User: One tryptophan stands out on the surface of this target, a bifunctional (p)ppGpp synthetase/pyrophosphohydrolase from an archaeon, or perhaps one domain of it. Here are the two chains I'd like to discuss.
Target sequence: MKVELAQKYATKYHQGQFRKNGVTPYIVHPHAVVKYLEKFGIKDEVTLSIAWLHDIVEDTPLTYSDVKVIFGKEIAEGVNYLTRNVCAENYKNRLSVAPENIKLVKLCDTLHNITTLNQLSKRGIERKVGDCLNFYIPMAQEISPELAQEMNYWISNYCGF
Starting minibinder: MKREFERYKRRVLRNFFRYAERVIREARKKKGNKPRRKMLIRELLEELYAIFEYFPDVKKQEQ

This is the structural model for those sequences.
């Protein structure tokens, strides 16, 4: 029920938005993140709701306060952990101390971005690959070696261009 | 009204197929890179599947 409401809000508020290729509806991204979480065994409603909503404050007019009123404090705090409202260094430091479920959402977010690297500019690819190799893969190794292995697989097959 | 939304759905799908054709064509220019081409095709199919889940009224019931 809570996850279904999160999906409805993400679908509504990302409507008309597209991925960097300009043609893939943005909602495809939070859906893919949820599917990866489920693939790696994460099925609790709070974590899946956070995954559905993880870009909603960053990319839509919905605010932290709106998310808190509609979904409660725990989901709103999870979304805030994942909102790039601080510099890159402080964002990564915040993620380093985040609860494990939030780290897993971010890792699956990163995995989906790695599977769609062809949609990014050359600079965007370099930044994603760099962040992945230097920060996210080490984080994944501690939490889910299978997720780290999947991330390495995609990078190896893409970066050989 | 609903007619406008259906036109939007059809445009999204058409644009996605044109993009997918471009991506596949560019991937084929790199001879000897079959595993990378297969991964790219898999990614495109996963995105297409997800699009159909969010636009289910695009004539899936005719199947």
């Amino acid at each position: 029920m809570k996850v279904e409401l999160a999906q409805k809000y993400a679908t509504k508020y990302h409507q008309g938005q597209f991925r960097k290729n300009g043609v893939t509806p943005y909602i495809v991204h939070p859906h893919a993140v949820v599917k990866y979480l489920e693939k790696f065994g994460i099925k609790d409603e709070v974590t899946l709701s956070i995954a559905w909503l993880h870009d909603i404050v960053e990319d839509t007019p919905l605010t932290y306060s709106d998310v808190k009123v509609i979904f409660g404090k725990e989901i709103a705090e999870g979304v805030n952990y994942l909102t790039r409202n601080v510099c890159a260094e402080n964002y990564k430091n915040r993620l380093s101390v985040a609860p494990e479920n939030i780290k897993l959402v971010k890792l699956c977010d990163t995995l989906h971005n790695i599977t769609t690297l062809n949609q990014l500019s050359k600079r965007g690819i370099e930044r994603k690959v760099g962040d992945c190799l230097n920060f996210y893969i080490p984080m994944a190794q501690e939490i889910s070696p299978e997720l780290a292995q999947e991330m390495n697989y995609w990078i190896s097959n893409y970066c050989g261009f | 009204m609903k007619r406008e939304f259906e036109r939007y759905k059809r445009r999204v799908l058409r644009n996605f197929f044109r993009y997918a054709e471009r991506v596949i064509r560019e991937a084929r220019k790199k001879k000897g890179n079959k595993p990378r081409r297969k991964m790219l095709i898999r990614e495109l199919l996963e995105e297409l599947y997800a699009i159909f889940e969010y636009f289910p009224d695009v004539k899936k019931q005719e199947q």
What meets that tryptophan, and what else holds the binder there?

Model: The tryptophan is target Trp154, and the binder's Met39 packs against it and its neighbours Tyr153 and Asn157. Met39 begins the binder's helix 2, whose Glu43, Glu46, Glu47, Ile51 and Tyr54 continue along the target's helices. Helix 1 adds Tyr8, Val12, Asn15 and Tyr19, the last two near a target loop containing Asn21 and Val23. These structures and rankings are expected from a prediction model, not measured, and real binding may differ.

User: Start with helix 1. What if Y19H and V23T are made together?

Model: That mutant ranks lower, so the reference stays as it was. In the reference, Tyr19 packs on target Asn21 and Val23 and hydrogen-bonds to target Asn118, while the binder's own Val23 only grazes Asn118. The mutant has no placement trustworthy enough to read new contacts from. Histidine's smaller ring may fill Tyr19's place less well, but the pair doesn't separate the two changes.

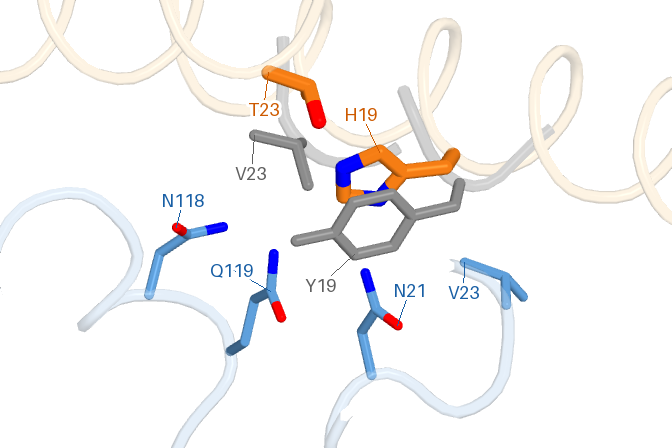
Y19H and V23T near target Asn21, Val23, Asn118 and Gln119, laid onto the earlier pose; old side chains gray, new ones orange, target residues blue. Throughout, dashed lines are the polar contacts of just the one model drawn; the text goes by what most predictions agree on, which may be fewer bonds.

User: Staying on helix 1, how about N15I with F16M?

Model: It ranks lower too, and neither change is kept. Asn15 packs on target Val23, and Phe16 lightly touches target Val23 and Thr24. Isoleucine might seem a natural partner for a valine, yet the model finds no dependable pose. The old contacts alone don't explain why, or which change matters more.

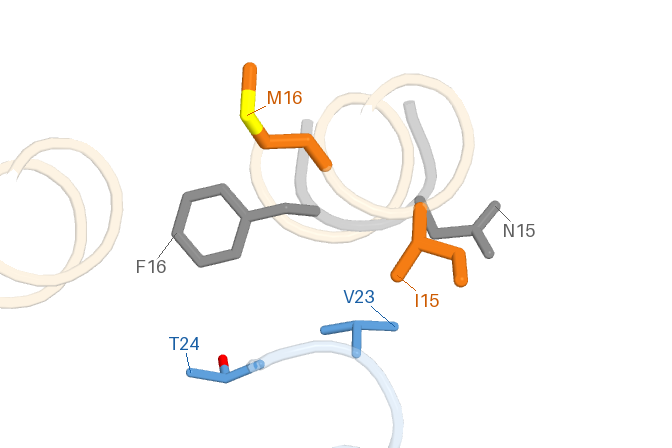
N15I and F16M beside target Val23 and Thr24, laid onto the earlier pose.

User: Next, R36Q in the loop between the helices, plus E47T on helix 2?

Model: This mutant ranks level with the reference, which is retained. Arg36 grazes target Asn157 and Tyr158; Gln36 packs on Tyr158. Glu47 hydrogen-bonds to target Thr24 and Gln119, whereas Thr47 keeps a bond to Thr24 and packs on it and Val23, but gives up Gln119. The binder also shifts: Glu43 gains hydrogen bonds to target Asn21 and Asn118, while Met39 loses Tyr153 and Asn157. Gains and losses plausibly offset each other.

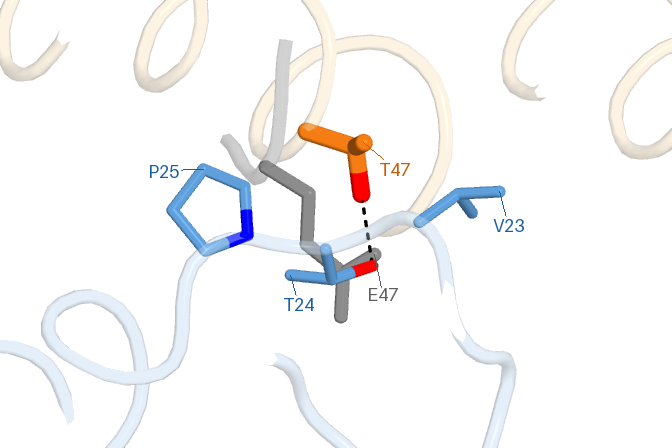
E47T near target Val23, Thr24 and Pro25, with the old binder laid onto the new pose.

User: And R42S, also on helix 2?

Model: Level again, and not carried forward. Arg42 makes only slight contact with target Trp154, and Ser42 makes no lasting contact at all. Tyr8 also loses its packing on target Phe18. Since Arg42 does little in this pose, trimming it probably costs little.

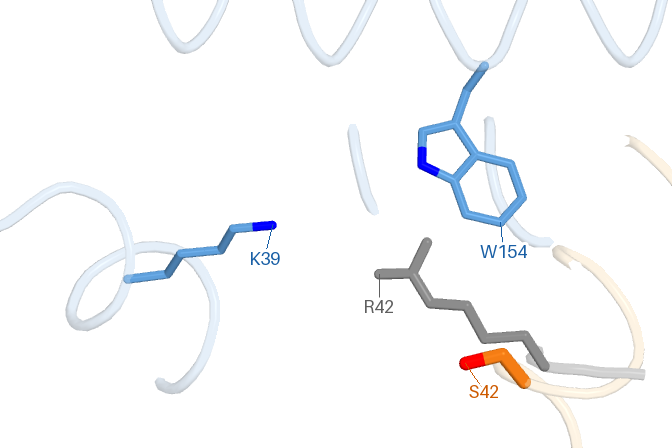
R42S near target Lys39 and Trp154.

User: Back to position 47: what does E47R do?

Model: It ranks lower, this time as a single change, so the reference keeps Glu47. The glutamate's hydrogen bonds to target Thr24 and Gln119 are in doubt, because the mutant has no reliable pose. Threonine was tolerated here alongside R36Q, so a negative charge may not be essential; arginine's bulk or positive charge is the likelier problem.

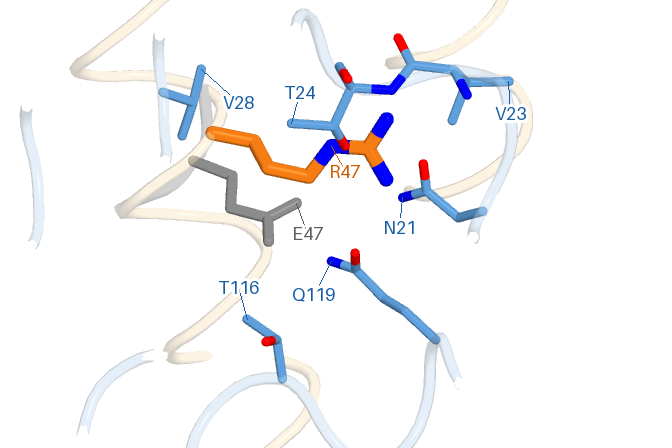
E47R near target Asn21, Val23, Thr24, Val28, Thr116 and Gln119, laid onto the earlier pose.

User: Now the residue facing the tryptophan. What about M39R?

Model: It ranks far higher and becomes the new reference. Met39 packs on target Tyr153, Trp154 and Asn157. Arg39 still packs on Trp154, adds Phe161, and hydrogen-bonds to the backbone of target Ile114 and Trp154. As the pose shifts, Glu43 gains hydrogen bonds to the backbone of target Leu117 and Asn118, though Tyr8 and Val12 let go of Phe18. A likely reason is that arginine can both lie against an aromatic ring and form hydrogen bonds, which methionine's side chain does poorly.

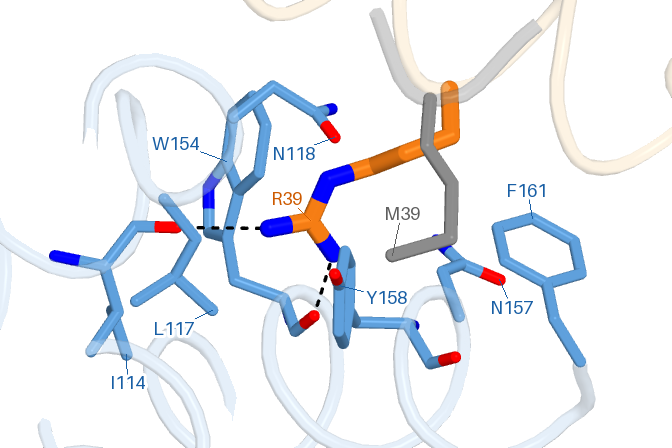
M39R near target Ile114, Leu117, Asn118, Trp154, Asn157, Tyr158 and Phe161, with the old binder laid onto the new pose.

User: With Arg39 in place, what does A50L do further along helix 2?

Model: This mutant ranks lower, and Ala50 stays. The alanine merely brushes target Val28, Ala32 and His112; leucine packs properly on Val28 and Ala32. Elsewhere, though, Glu43 loses its hydrogen bonds to the backbone of target Leu117 and Asn118, and Arg39 loses Phe161. The local gain in greasy contact probably doesn't repay the lost polar ones.

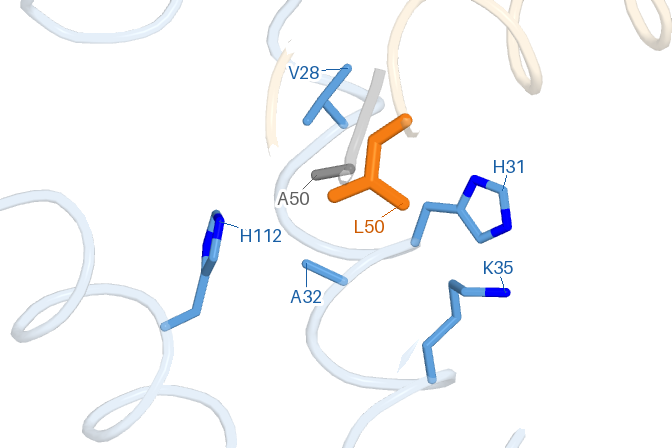
A50L near target Val28, His31, Ala32, Lys35 and His112.

User: Can Y19F and E53Q be made together?

Model: The pair ranks far lower, so both are dropped. Tyr19 packs on target Asn21 and Val23, and Glu53, on helix 2, forms a salt bridge with target Lys35. The mutant gives no credible pose. Phenylalanine lacks tyrosine's hydroxyl and glutamine lacks glutamate's charge; either loss could hurt, and this test can't divide the blame.

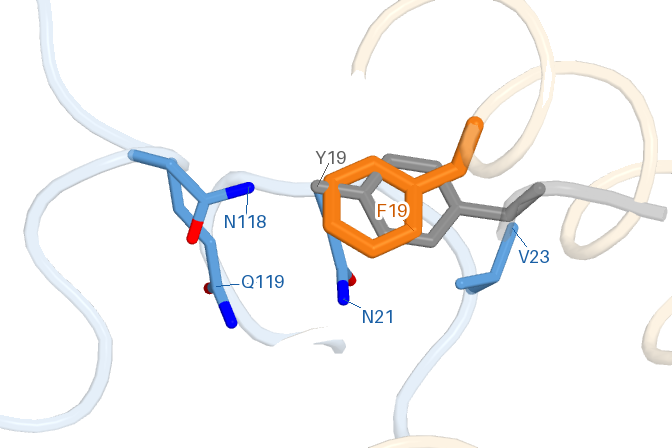
Y19F near target Asn21, Val23, Asn118 and Gln119.

User: What happens with F16L plus R36H?

Model: They rank far lower, and the reference is unchanged. Leu16 packs on target Val23, which Phe16 only grazed. Arg36, however, had hydrogen-bonded to target Asn118 and packed on Phe161, while His36 just skims Tyr158. Glu43 also loses its bond to the backbone of target Leu117, and Glu46 its bond to Tyr36. Those lost polar contacts may outweigh new ones made by Tyr8 to target Gln15 and Gly16, but the two changes remain entangled.

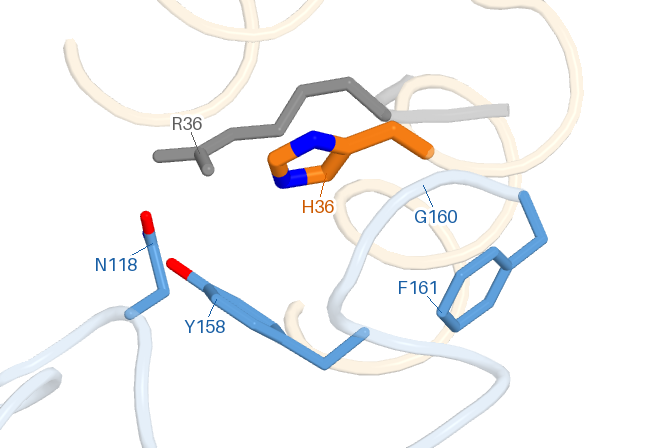
R36H near target Asn118, Tyr158, Gly160 and Phe161.

User: Would R39N with E53D keep the polar character at both positions?

Model: Polar character, yes, but the mutant ranks far lower and is set aside. Asn39 hydrogen-bonds to the backbone of target Asn157 and packs on that residue, giving up Arg39's contacts with Ile114, Trp154 and Phe161. Asp53 only skims target His31 and Lys35, where Glu53 had a salt bridge. Both replacements are shorter, so reach is a reasonable suspect, though their effects can't be separated.

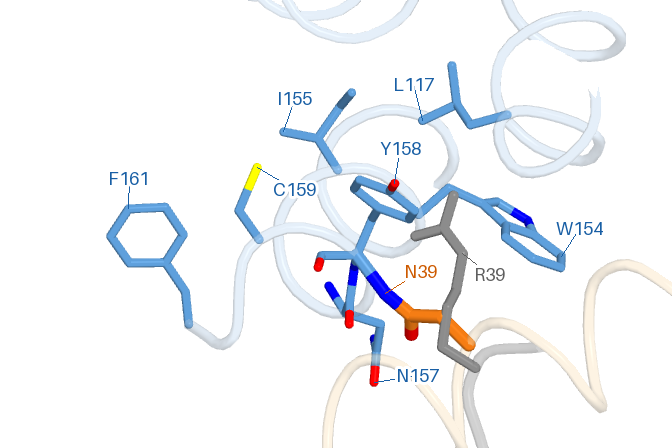
R39N near target Leu117, Trp154, Ile155, Asn157, Tyr158, Cys159 and Phe161.

User: How do E43D and Y54F fare on helix 2?

Model: Together they rank far lower, and neither is adopted. Glu43 packs on target Thr115, Thr116 and Asn118 and hydrogen-bonds to Asn118 and to the backbone of Leu117 and Asn118. Tyr54 packs on target Ile27, Val28 and His31. With no convincing pose for the mutant, its contacts can't be compared. Aspartate keeps the charge but is shorter, which may cost Glu43's bonds; the part played by Y54F stays unknown.

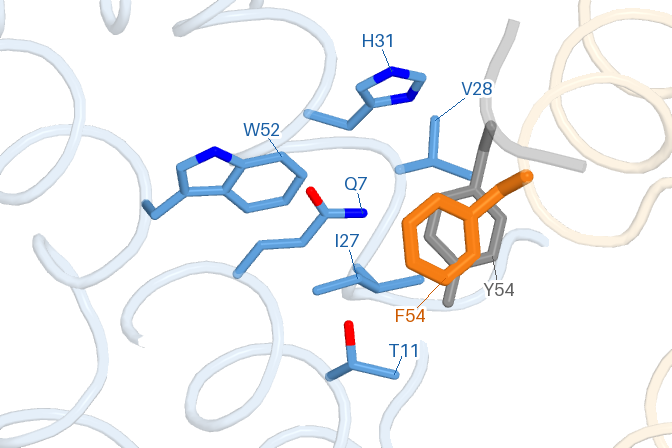
Y54F near target Gln7, Thr11, Ile27, Val28, His31 and Trp52.

User: Let me return to two earlier positions with R36T and A50M.

Model: This mutant ranks higher, so Thr36 and Met50 join Arg39 in the reference. Thr36 makes no steady contact, giving up Arg36's bond to target Asn118 and its packing on Phe161. Met50 packs on target Ala32 and Tyr36, where alanine barely reached. Nearby, Pro35 now packs on target Tyr158, and Glu47 bonds to Asn21 but loses its salt bridge with Arg19. Methionine's longer nonpolar chain may help, but the gain belongs to the pair.

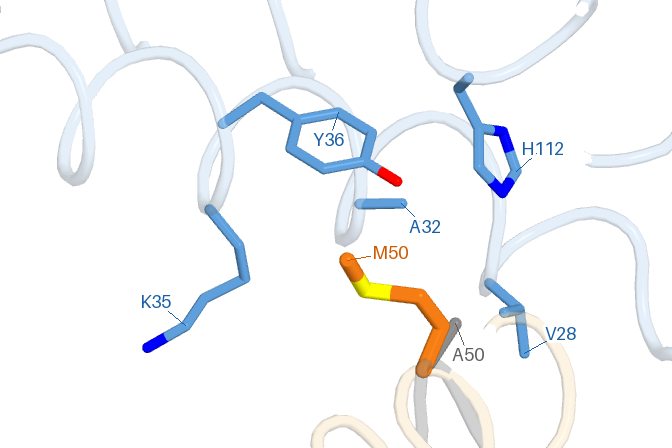
A50M near target Val28, Ala32, Lys35, Tyr36 and His112.

User: From this new reference, what do I51F and Y54N do?

Model: They rank far lower, and Ile51 and Tyr54 remain. Ile51 packs on target Thr24 and Val28, and Tyr54 on Ile27, Val28 and His31. The model offers no pose it can stand behind for the mutant. Asparagine is too small and polar to replace tyrosine's packing, and phenylalanine may be too bulky at 51; which matters more is open.

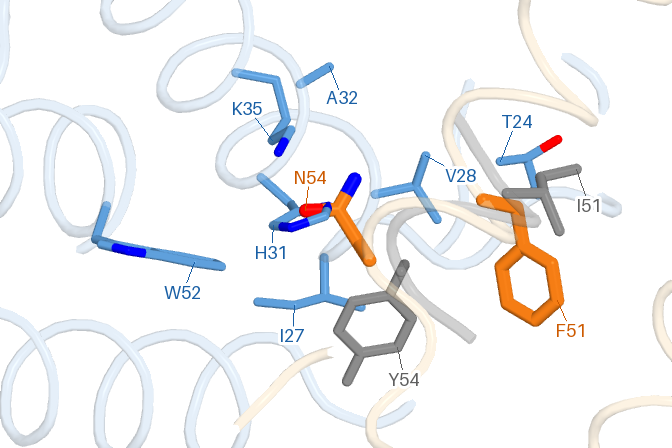
Y54N and I51F near target Thr24, Ile27, Val28, His31, Ala32, Lys35 and Trp52, laid onto the earlier pose.

User: And P35R in the loop with E53L on helix 2?

Model: That combination ranks far lower and is not kept. Pro35 packs on target Tyr158, and Glu53 has its salt bridge with target Lys35. No firm pose emerges for the mutant. Leucine can't pair with a lysine's charge, which is a plausible cost, but P35R may contribute as well.

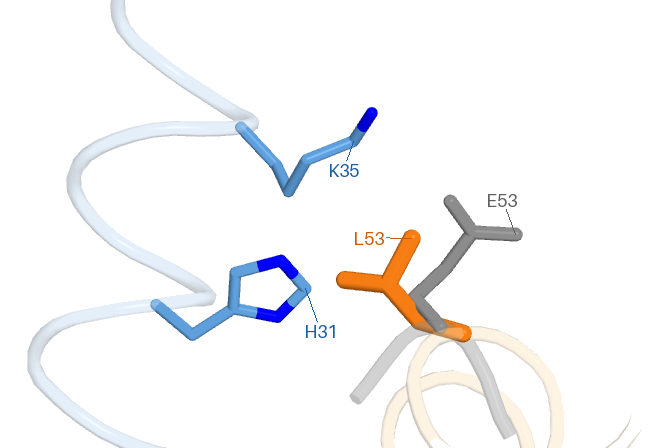
E53L near target His31 and Lys35, laid onto the earlier pose.

User: What if two positive side chains turn greasy, K34L and R39I?

Model: The mutant ranks far lower, so both stay positive. Lys34, in the loop, packs on target Cys159 and hydrogen-bonds to its backbone; Leu34 holds nothing steadily. Ile39 packs on target Asn157 and Tyr158 but loses Trp154 and Arg39's bonds to the backbone of Ile114 and Trp154. Isoleucine and leucine side chains can't hydrogen-bond, which likely hurts at one or both positions.

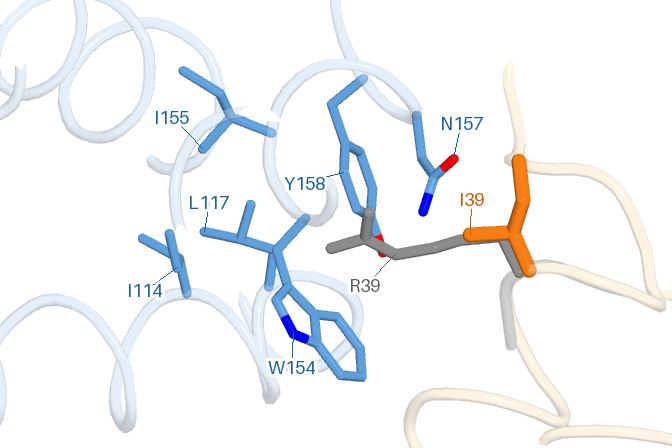
R39I near target Ile114, Leu117, Trp154, Ile155, Asn157 and Tyr158.

User: Position 19 once more, alone this time: Y19R?

Model: It ranks far lower, and here the result belongs to one change. Tyr19 packs on target Asn21 and Val23 and bonds to Asn118. In the mutant the binder sits differently, with Arg19 bonding to target Tyr13 and packing on Leu62 and Asp66. Arginine's charge and lack of an aromatic ring probably suit the original spot poorly.

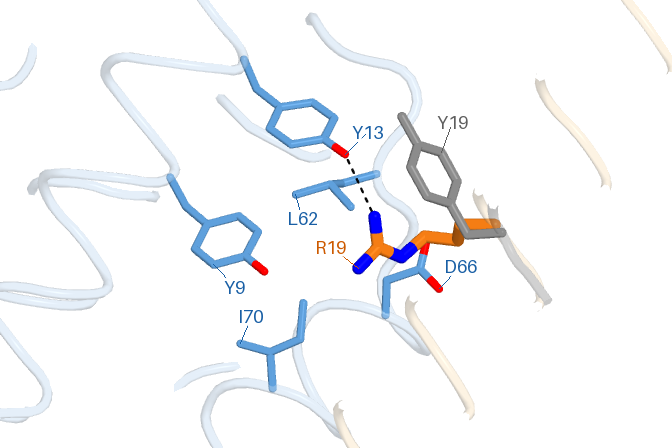
Y19R near target Tyr9, Tyr13, Leu62, Asp66 and Ile70, with the old binder laid onto the new pose.

User: Would an aromatic do at 39, with R39F and E43N together?

Model: This pair ranks far lower, leaving the reference intact. Phe39 does pack on target Trp154, Asn157 and Tyr158, but it can't supply Arg39's hydrogen bonds. Asn43 packs on Trp154 and loses Glu43's contacts with target Thr115 through Asn118. Glu46 also drops its bond to Tyr36. Stacking more rings evidently doesn't make up for the missing polar contacts, though the changes aren't isolated.

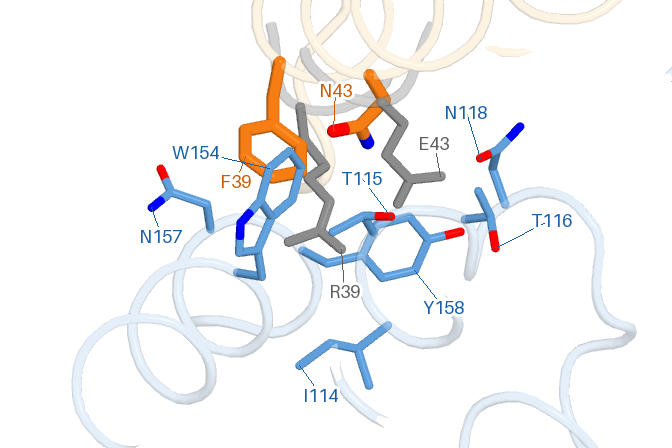
E43N and R39F near target Ile114, Thr115, Thr116, Asn118, Trp154, Asn157 and Tyr158.

User: What about F17L on helix 1 and G32K in the loop?

Model: No real difference: the mutant ranks level, and the reference is kept. None of these side chains, old or new, holds a steady target contact, which fits the flat result. Asp57 gains a hydrogen bond to target His31 and Gln61 packs on Gln7, without visible benefit to the ranking.

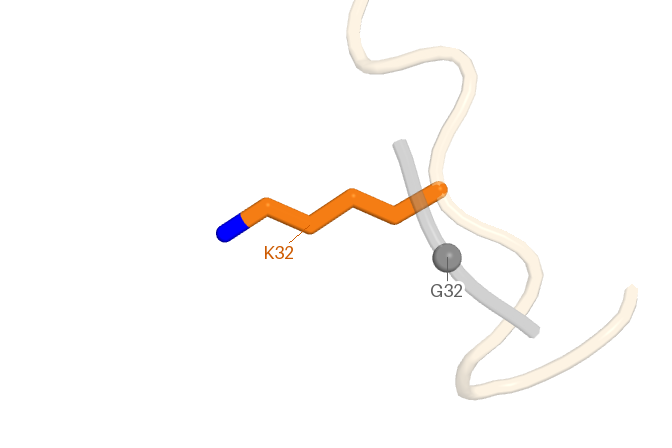
G32K, with no target residue close enough to be drawn.

User: Last, M50K and I51W?

Model: They rank far lower and are not carried forward. Met50 packs on target Ala32 and Tyr36, while Lys50 only grazes Val28 and His31. Trp51 packs on target Val23, Thr24, Pro25 and Val28, more than Ile51 touched, yet the whole pose changes. A charged lysine is a poor stand-in for methionine's packing, and tryptophan's bulk may disturb the fit; the pair can't say which dominates.

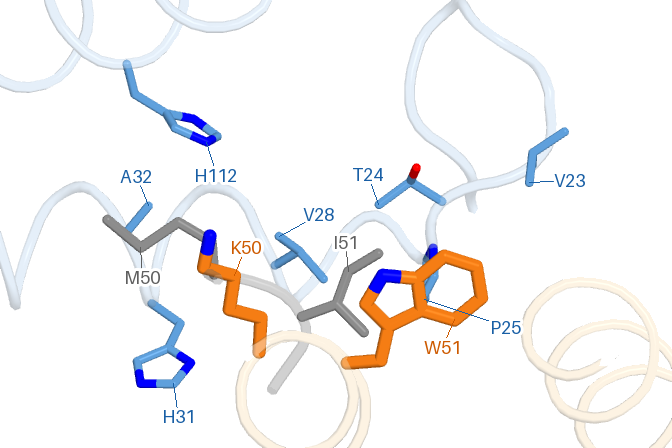
I51W and M50K near target Val23, Thr24, Pro25, Val28, His31, Ala32 and His112.

User: So which design stands at the end?

Model: The reference carrying M39R, R36T and A50M is the best overall, and it ranks far higher than the start.
Final design: MKREFERYKRRVLRNFFRYAERVIREARKKKGNKPTRKRLIRELLEELYMIFEYFPDVKKQEQ

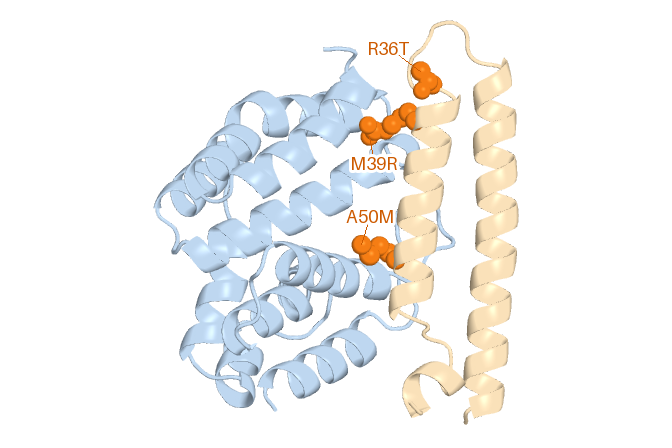
The whole final complex, target pale blue and binder pale orange, with the side chains that differ from the start as orange spheres.

User: What does this target want from a binder, then?

Model: The predictions favor an arginine at 39, able to pack on target Trp154 and hydrogen-bond to nearby backbone. This is the clearest lesson: M39R alone brings a large gain, and asparagine, isoleucine and phenylalanine all fall far behind, though each came with a second change. They also favor tyrosine at 19, against target Asn21, Val23 and Asn118; arginine fails there alone, histidine and phenylalanine in pairs.

Along helix 2, keep glutamate at 43 for target Thr115 to Asn118, and at 53 for Lys35, with some doubt because every test there was paired. At 47, avoid arginine; glutamate serves well and threonine may pass. Position 50 seems to suit methionine's slim, nonpolar reach better than leucine or lysine, while Ile51 and Tyr54 look best left alone. In the loop, Lys34 and Pro35 make useful-looking contacts near the target's far end, but neither was tested singly.

In general, avoid trading a well-placed polar contact for more greasy surface, and avoid shortening the acidic side chains. Positions without steady contact, such as 17 and 32, appear to offer little either way.